The target was the trimeric LpxA-like protein from Sordariales.

Target sequence: MSSQSTLAGTLEGAEKTHHPQVVFPAGNPDFRAARNRCARACREFNQTPDDADPEERAQKWLDIVRPDRDRSEDCLLAVTHDQTFTNPALKAKTPFVKPPVYIDYGIRLHVGGSTFINRNCVIMDTPVADVVIGEGCNIGTNCSIVGVTHPLRLDERLQRHSIGQPVTIGNNVWIGANVTIFLNMSLVHTYPTKCSVTQHSS

Starting minibinder sequence: SRPMTKEETRKWIAELEQQIANMEMILAVLQEELAQARADGDPAEAAQVAQEVSDTKDYINYLRKYLAYAQRQL

Predicted complex (target, then binder):
């Protein structure tokens, strides 16, 4: 069922979808500020030691992906170790992510709470298209999820525009290590079949 | 935010059990890949897969911690 990640085009478990490309002025100050915000949030998450409280890690994850949330509920998430009867299902709504992780914007990234993302993953998302990783996924070490590209036209490149497209990974998908998932890709798999979909530059 | 009902807790336990079962199958595959990488004499591959084995075990331990917590709430 699974194929080696280096094969292009017809790998089982991969499905190519077509969504509109969205051009956005990535070089403008508001977009740069959005990236800088996300980079700071990633740095804070990535400084979390392996033995940190799960609540702390969950809060720092939410600082990346939902910075505008109602923070009054964070203290309820932070109290789980027999100190109160806080609802642990809210805490379980955040994925288990091993640092480091690198995310460009965060706010259009959606990751199911039962998903595991291993070390050194890069998510090149945009503020103009969704990147979705469903429930029950296992994303291997050193994977890249790419929802952005750049224009070929010189005038657009000089204006520092970028192009966003959605990426969707469904539920119960295992992506092996060193895999790159590109624009307009949708993956649906059933465990335990490993899905390796990559388009590495040759 | 309110405490989970017993029914919600039972559902969460079932989900955790299914996740652990899935991850144990993945762990078994990774352990076979590790053995193969060592047999092939590929130390870079073996080191990478060994890290994946270790990280998968860490995640399973995390899930078991929550399973135990959820079971105590019944």
């Amino acid at each position: 069922m699974s194929s080696q990640s280096t094969l292009a085009g017809t790998l089982e478990g991969a499905e190519k979808t077509h969504h509109p490309q969205v051009v956005f002025p990535a070089g403008n100050p508001d977009f740069r500020a959005a990236r800088n915000r996300c980079a700071r949030a990633c740095r804070e998450f990535n400084q979390t030691p392996d033995d940190a409280d799960p609540e702390e890690r969950a809060q720092k994850w939410l600082d990346i992906v939902r910075p505008d949330r109602d923070r009054s509920e964070d203290c309820l998430l932070a109290v789980t170790h027999d100190q109160t009867f806080t609802n642990p299902a809210l805490k379980a709504k955040t994925p288990f992510v091993k640092p480091p992780v690198y995310i460009d914007y965060g706010i259009r990234l959606h990751v199911g709470g039962s998903t595991f993302i291993n070390r050194n993953c890069v998510i090149m998302d945009t503020p103009v298209a969704d990147v979705v990783i469903g429930e029950g996924c296992n994303i291997g070490t050193n994977c890249s999820i790419v929802g952005v590209t750049h224009p070929l036209r010189l005038d657009e490149r000089l204006q520092r525009h970028s192009i966003g497209q959605p990426v969707t990974i469904g539920n119960n998908v295992w992506i092996g290590a060193n895999v790159t998932i590109f624009l307009n890709m949708s993956l649906v798999h059933t465990y335990p079949t490993k899905c390796s979909v990559t388009q590495h530059s040759s | 935010s309110r405490p989970m009902t017993k029914e919600e807790t039972r559902k969460w336990i079932a989900e955790l059990e299914q996740q652990i079962a899935n991850m144990e199958m993945i762990l078994a595959v990774l352990q076979e890949e590790l053995a193969q990488a060592r047999a092939d004499g590929d130390p870079a591959e073996a080191a990478q897969v060994a890290q994946e084995v270790s990280d998968t075990k860490d995640y399973i331990n995390y899930l078991r911690k929550y399973l135990a917590y959820a079971q105590r709430q019944l």

All structures and binding outcomes described here were computed from models of the target–binder complex, not measured.

Binding under the first design, Q48Y with Y66W, was predicted to be severely impaired relative to the starting sequence, which served as the baseline. On the binder's second helix, Gln48 had hydrogen-bonded to the target's Asn178, and Tyr66 had rested against the target's Pro54 and Lys91. Both replacements added bulk, but the variant could not be placed reliably on the target, so any crowding remained conjecture.

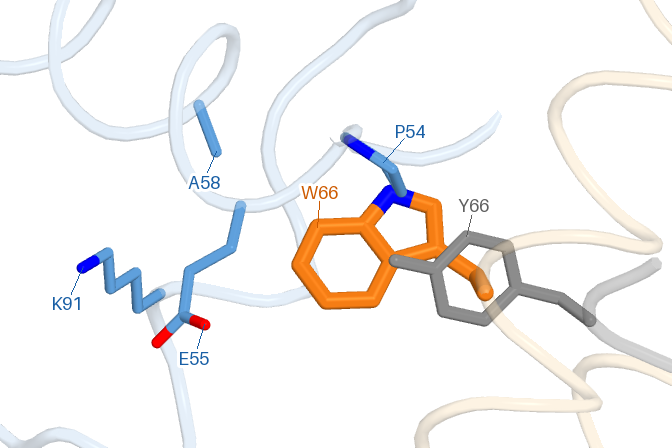
Y66W near the target's Pro54, Glu55 and Lys91, with the old side chain in gray, the new one in orange and target residues in blue. Here and below, any dashes link polar atoms that lie close in one sampled model; some don't hold up in repeat predictions, and the text doesn't count them.

The modeling suggested that L30A with E33I, both on the first helix, greatly loosened binding. Leu30 had lain against the target's Trp174, and Glu33 had formed a salt bridge with the target's Lys194. Alanine offers little surface to an indole ring and isoleucine cannot pair with a charge, but no dependable complex emerged to show which loss mattered.

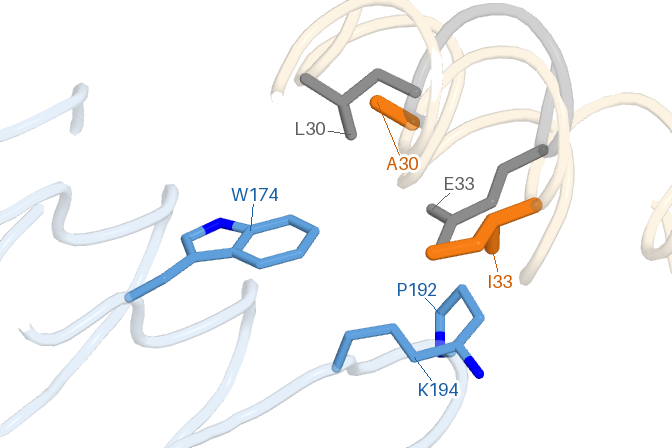
L30A and E33I beside the target's Trp174, Pro192 and Lys194.

The next design combined I26W and E52H, and predicted binding fell sharply. Ile26, on the first helix, had fitted against the target's Asn138, Trp174 and Tyr191, whereas Glu52, on the second, had only grazed the target's Asn118, Thr141 and Ala177. Tryptophan may have been too large for the isoleucine's site, although the pose was uncertain and the histidine could also have contributed.

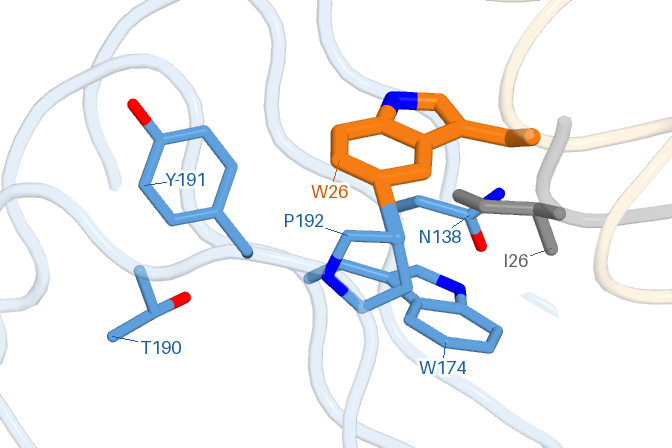
I26W among the target's Asn138, Trp174 and Tyr191.

According to the prediction, D55E made the binder worse at holding the target. From the second helix, Asp55 had lain against the target's Lys98, Asn118 and Arg119, forming salt bridges with both basic residues. Glutamate kept the bridge to Arg119 and hydrogen-bonded to Asn118, but lost the bridge to Lys98. The binder's Asp58 also lost its bridge to Lys98, and its Tyr59 lost a hydrogen bond to the backbone of the target's Ser114. One extra methylene apparently disturbed the surrounding network despite conserving the charge.

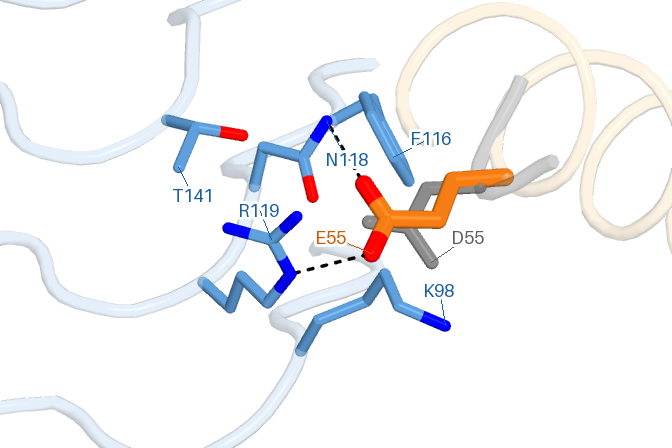
D55E with the target's Lys98, Asn118 and Arg119.

Under Q48Y alone, predicted binding was impaired. Tyrosine gave up the glutamine's hydrogen bond to the target's Asn178 and merely brushed that residue and its neighbors. Elsewhere, the binder's Tyr69 reached the target's Gln83, while Asp55 sat less closely against the target's Arg119. The ring seemed a poor substitute for the amide. The decline was smaller than in the first design, implying that Y66W had added to the damage there.

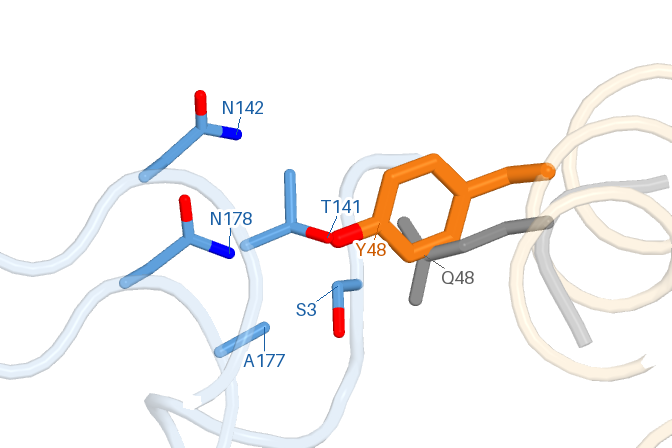
Q48Y near the target's Thr141, Asn142, Ala177 and Asn178.

The modeling indicated that D55L loosened binding drastically. No trustworthy pose was obtained, but leucine could not have reproduced the aspartate's salt bridges to the target's Lys98 and Arg119. Since even glutamate had fared better, this basic patch appeared to need a negative charge.

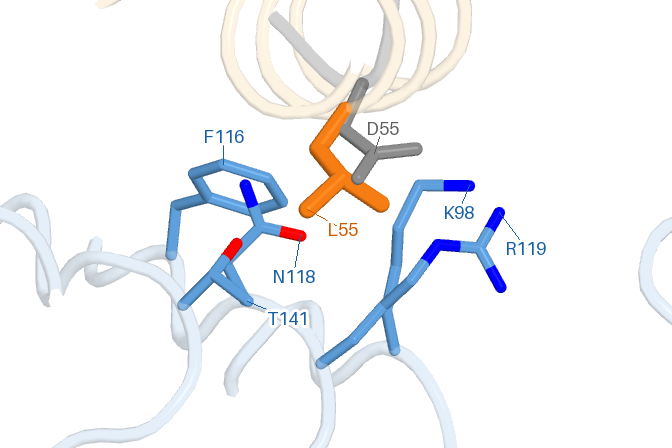
D55L, overlaid on the baseline's pose, near the target's Lys98, Asn118 and Arg119.

For I26Q with E52R, the prediction was a large reduction in binding. Glutamine put a polar amide where isoleucine had met the target's Trp174 and Tyr191, and arginine reversed a charge at the edge of the interface. Either could have been unfavorable, and the complex was too uncertain to distinguish them.

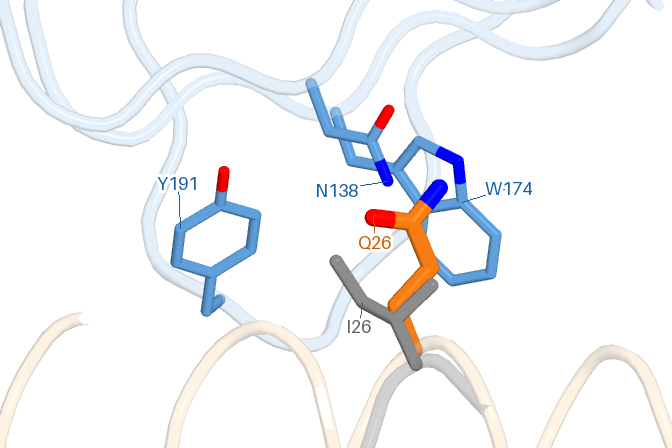
I26Q, overlaid on the baseline's pose, near the target's Asn138, Trp174 and Tyr191.

By the prediction, Q19T with D55K left the binder far less able to hold the target. Gln19, on the first helix, had hydrogen-bonded to the backbone of the target's Ser114, which threonine might not reach. Lysine brought a positive charge toward the target's Lys98 and Arg119. Repulsion would fit the other results at position 55, though no reliable pose was available and the threonine's share was unknown.

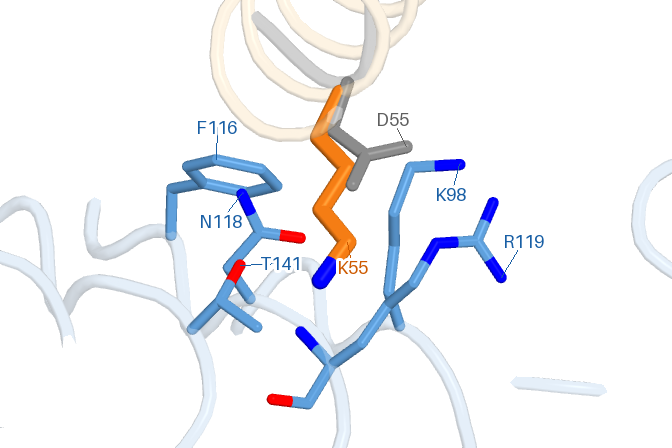
D55K, overlaid on the baseline's pose, near the target's Lys98, Asn118 and Arg119.

Binding under M23Q with T56I was predicted to be improved. On the first helix, Met23 had simply rested against the target's Asn138, whereas glutamine hydrogen-bonded to it. On the second, Thr56 had made no lasting contact, whereas isoleucine lay against the target's Phe116. The binder's Asp55 gained a hydrogen bond to the target's Asn118 while losing some packing against Arg119. Each replacement matched its partner, amide to amide and hydrocarbon to aromatic ring, but neither was tested alone. Both were carried forward as the new baseline.

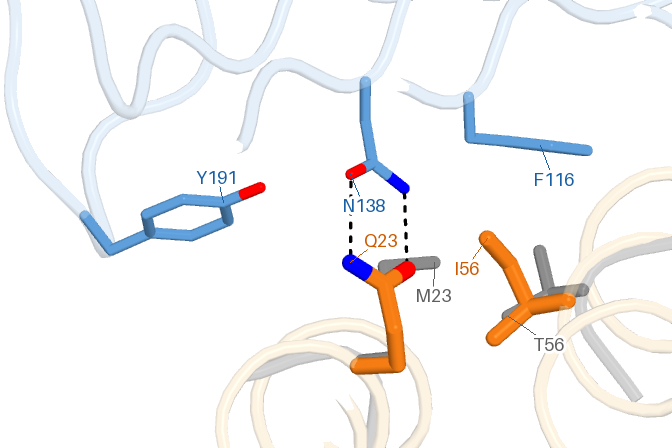
M23Q and T56I with the target's Phe116, Asn138 and Tyr191.

The modeled complex suggested that E32M with E33Q left binding about the same, and the baseline was retained. Position 32 stayed clear of the target with either side chain. Gln33 exchanged the salt bridge to the target's Lys194 for a hydrogen bond, and the binder's Glu52 took up a bridge to that lysine. The binder's Lys65 and Tyr66 lost contacts with the target's Phe85 and Glu55, respectively. The charge at position 33 thus looked dispensable, casting suspicion on L30A in the second design.

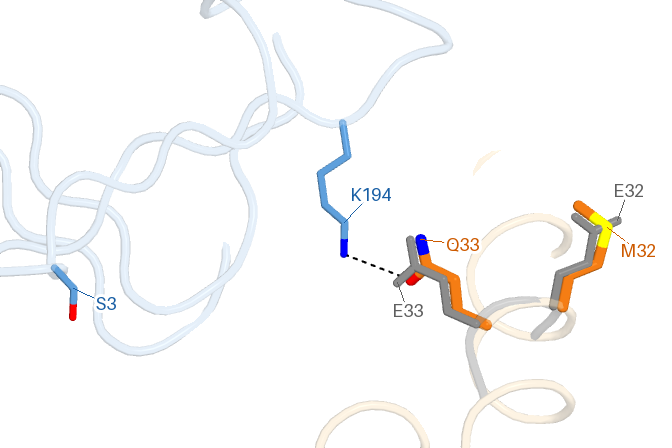
E32M and E33Q with the target's Ser3 and Lys194.

The following design carried Y59R, and predicted binding dropped steeply. Like tyrosine, arginine lay against the target's Phe96 and Phe116 and hydrogen-bonded to the Ser114 backbone, so its own contacts did not explain the result. Nearby, however, the binder's Asp55, Ile56 and Tyr62 lost packing against the target's Lys98, Phe116 and Lys91, respectively, although Glu52 gained a bridge to Lys194. A flexible, charged chain probably filled this aromatic site less well than a rigid ring.

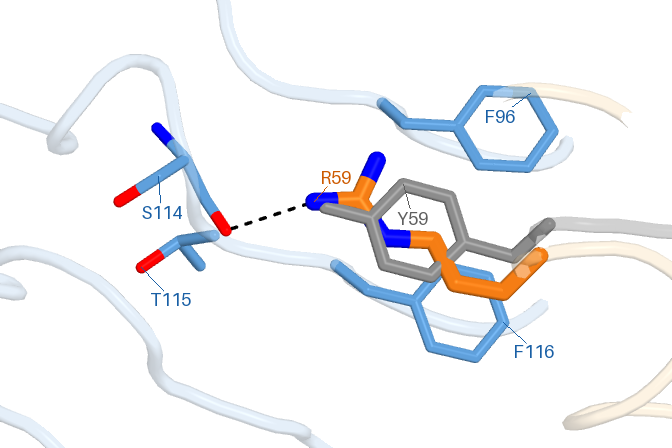
Y59R with the target's Phe96, Ser114 and Phe116.

According to the prediction, Y66L made the binder neither better nor worse at holding the target, and it was not kept. In the baseline, Tyr66 touched the target's Pro54, Phe85 and Lys91 and hydrogen-bonded to its Glu55. Leucine retained only Phe85. The binder's Tyr62 and Lys65 also lost contacts, while Tyr69 gained a hydrogen bond to the Phe85 backbone. A smaller hydrophobic residue seemed sufficient here.

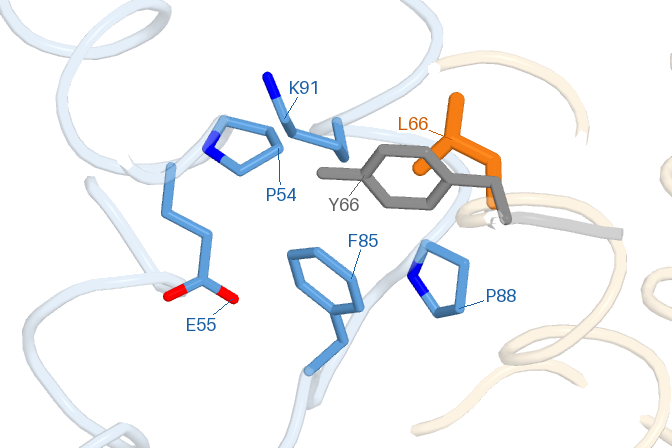
Y66L near the target's Pro54, Glu55, Phe85 and Lys91.

Under Q19N, predicted binding was improved. In the current baseline, Gln19 only leaned against the target's Ser114, having lost the hydrogen bond seen at the start. Asparagine restored that backbone bond, although the binder's Tyr66 lost its own to the target's Glu55. The shorter side chain may have positioned its amide more precisely. Q19N joined M23Q and T56I in the baseline.

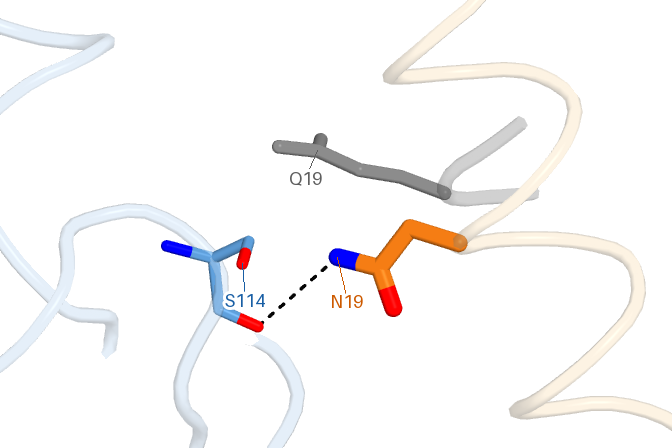
Q19N beside the target's Ser114.

The modeled complex suggested that T9L with E45L did not appreciably change binding, and neither was adopted. These positions, on the first and second helices, made no sustained contact before or after, although the binder's Asn22 came to rest against the target's Tyr191. The leucines apparently had no partner to bury against.

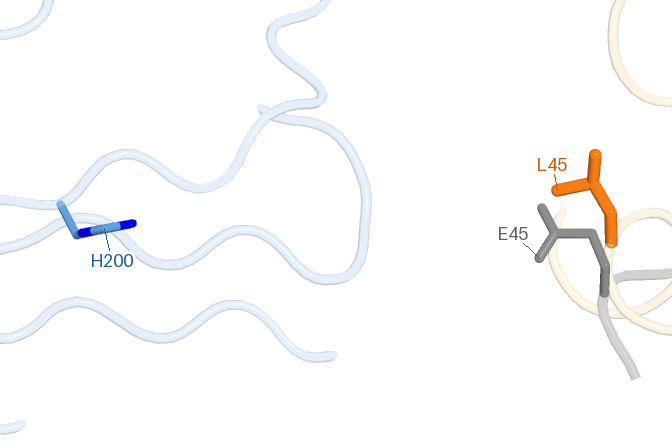
E45L with the target's His200.

When E33Y and Y69D were introduced together, predicted binding was reduced. Glu33 no longer engaged the target consistently in this baseline, and tyrosine settled against the target's Lys194. Near the end of the second helix, Tyr69 had lain against the target's Phe85 and hydrogen-bonded to its backbone, whereas aspartate contacted and hydrogen-bonded to the target's Thr86. The binder's Trp12 gained contact with the target's Lys91, and Asp58 lost packing against its Lys98. Losing the aromatic contact at Phe85 was a plausible cause, but it was not isolated.

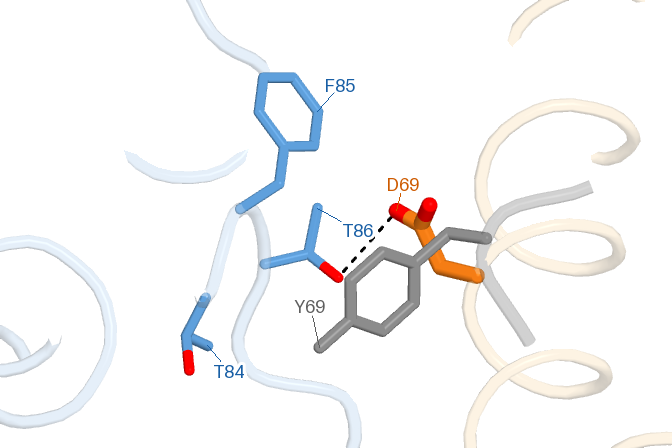
Y69D near the target's Thr84, Phe85 and Thr86.

By the prediction, E24Q left the binder's hold essentially unchanged, and the baseline stood. Neither side chain at this first-helix position engaged the target, so removing the charge presumably had little to affect.

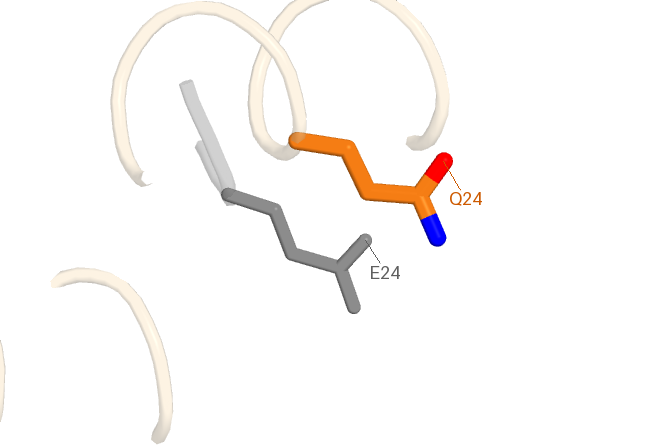
E24Q, with no target residue close enough to be drawn.

The best design overall carried Q19N, M23Q and T56I. It was predicted to bind far better than the starting sequence, and its interface was modeled with confidence.

Final sequence: SRPMTKEETRKWIAELEQNIANQEMILAVLQEELAQARADGDPAEAAQVAQEVSDIKDYINYLRKYLAYAQRQL

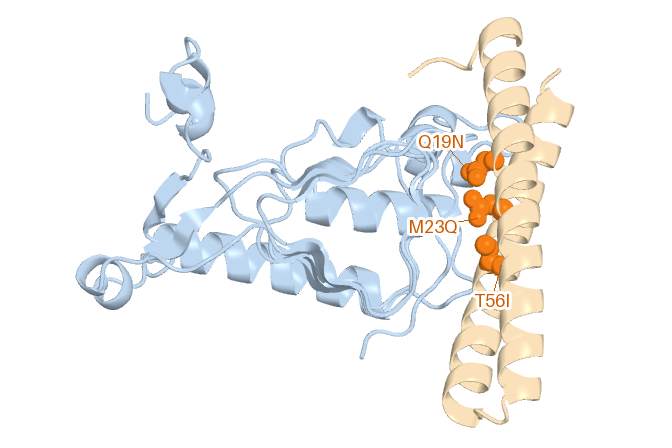
The whole final complex, with the target in pale blue, the binder in pale orange and the side chains that differ from the start as orange spheres.

Taken together, the predictions favored a short acidic side chain at binder position 55, paired with the target's Lys98 and Arg119 and supported by Asp58. They favored tyrosine at 59, against the target's Phe96 and Phe116, and amides at 19 and 23, bonding to the target's Ser114 backbone and Asn138. Glutamine was preferred to tyrosine at 48. Isoleucine at 56 accompanied a predicted gain, although its contact with Phe116 was not evident in the final complex.

The binder's aliphatic Ile26, Val29 and Leu30 covered the target's Trp174, while its Trp12, Tyr62, Tyr66 and Tyr69 lined the target's surface from Phe85 to Phe96. Position 66 also accepted leucine, and replacements at 9, 24, 32 and 45, away from the interface, brought no predicted benefit. The predictions argued most directly against lengthening Asp55, removing its charge or putting arginine at 59. More tentatively, because the evidence came from paired replacements, they disfavored bulky or polar residues at 26, alanine at 30, tryptophan at 66 and aspartate at 69.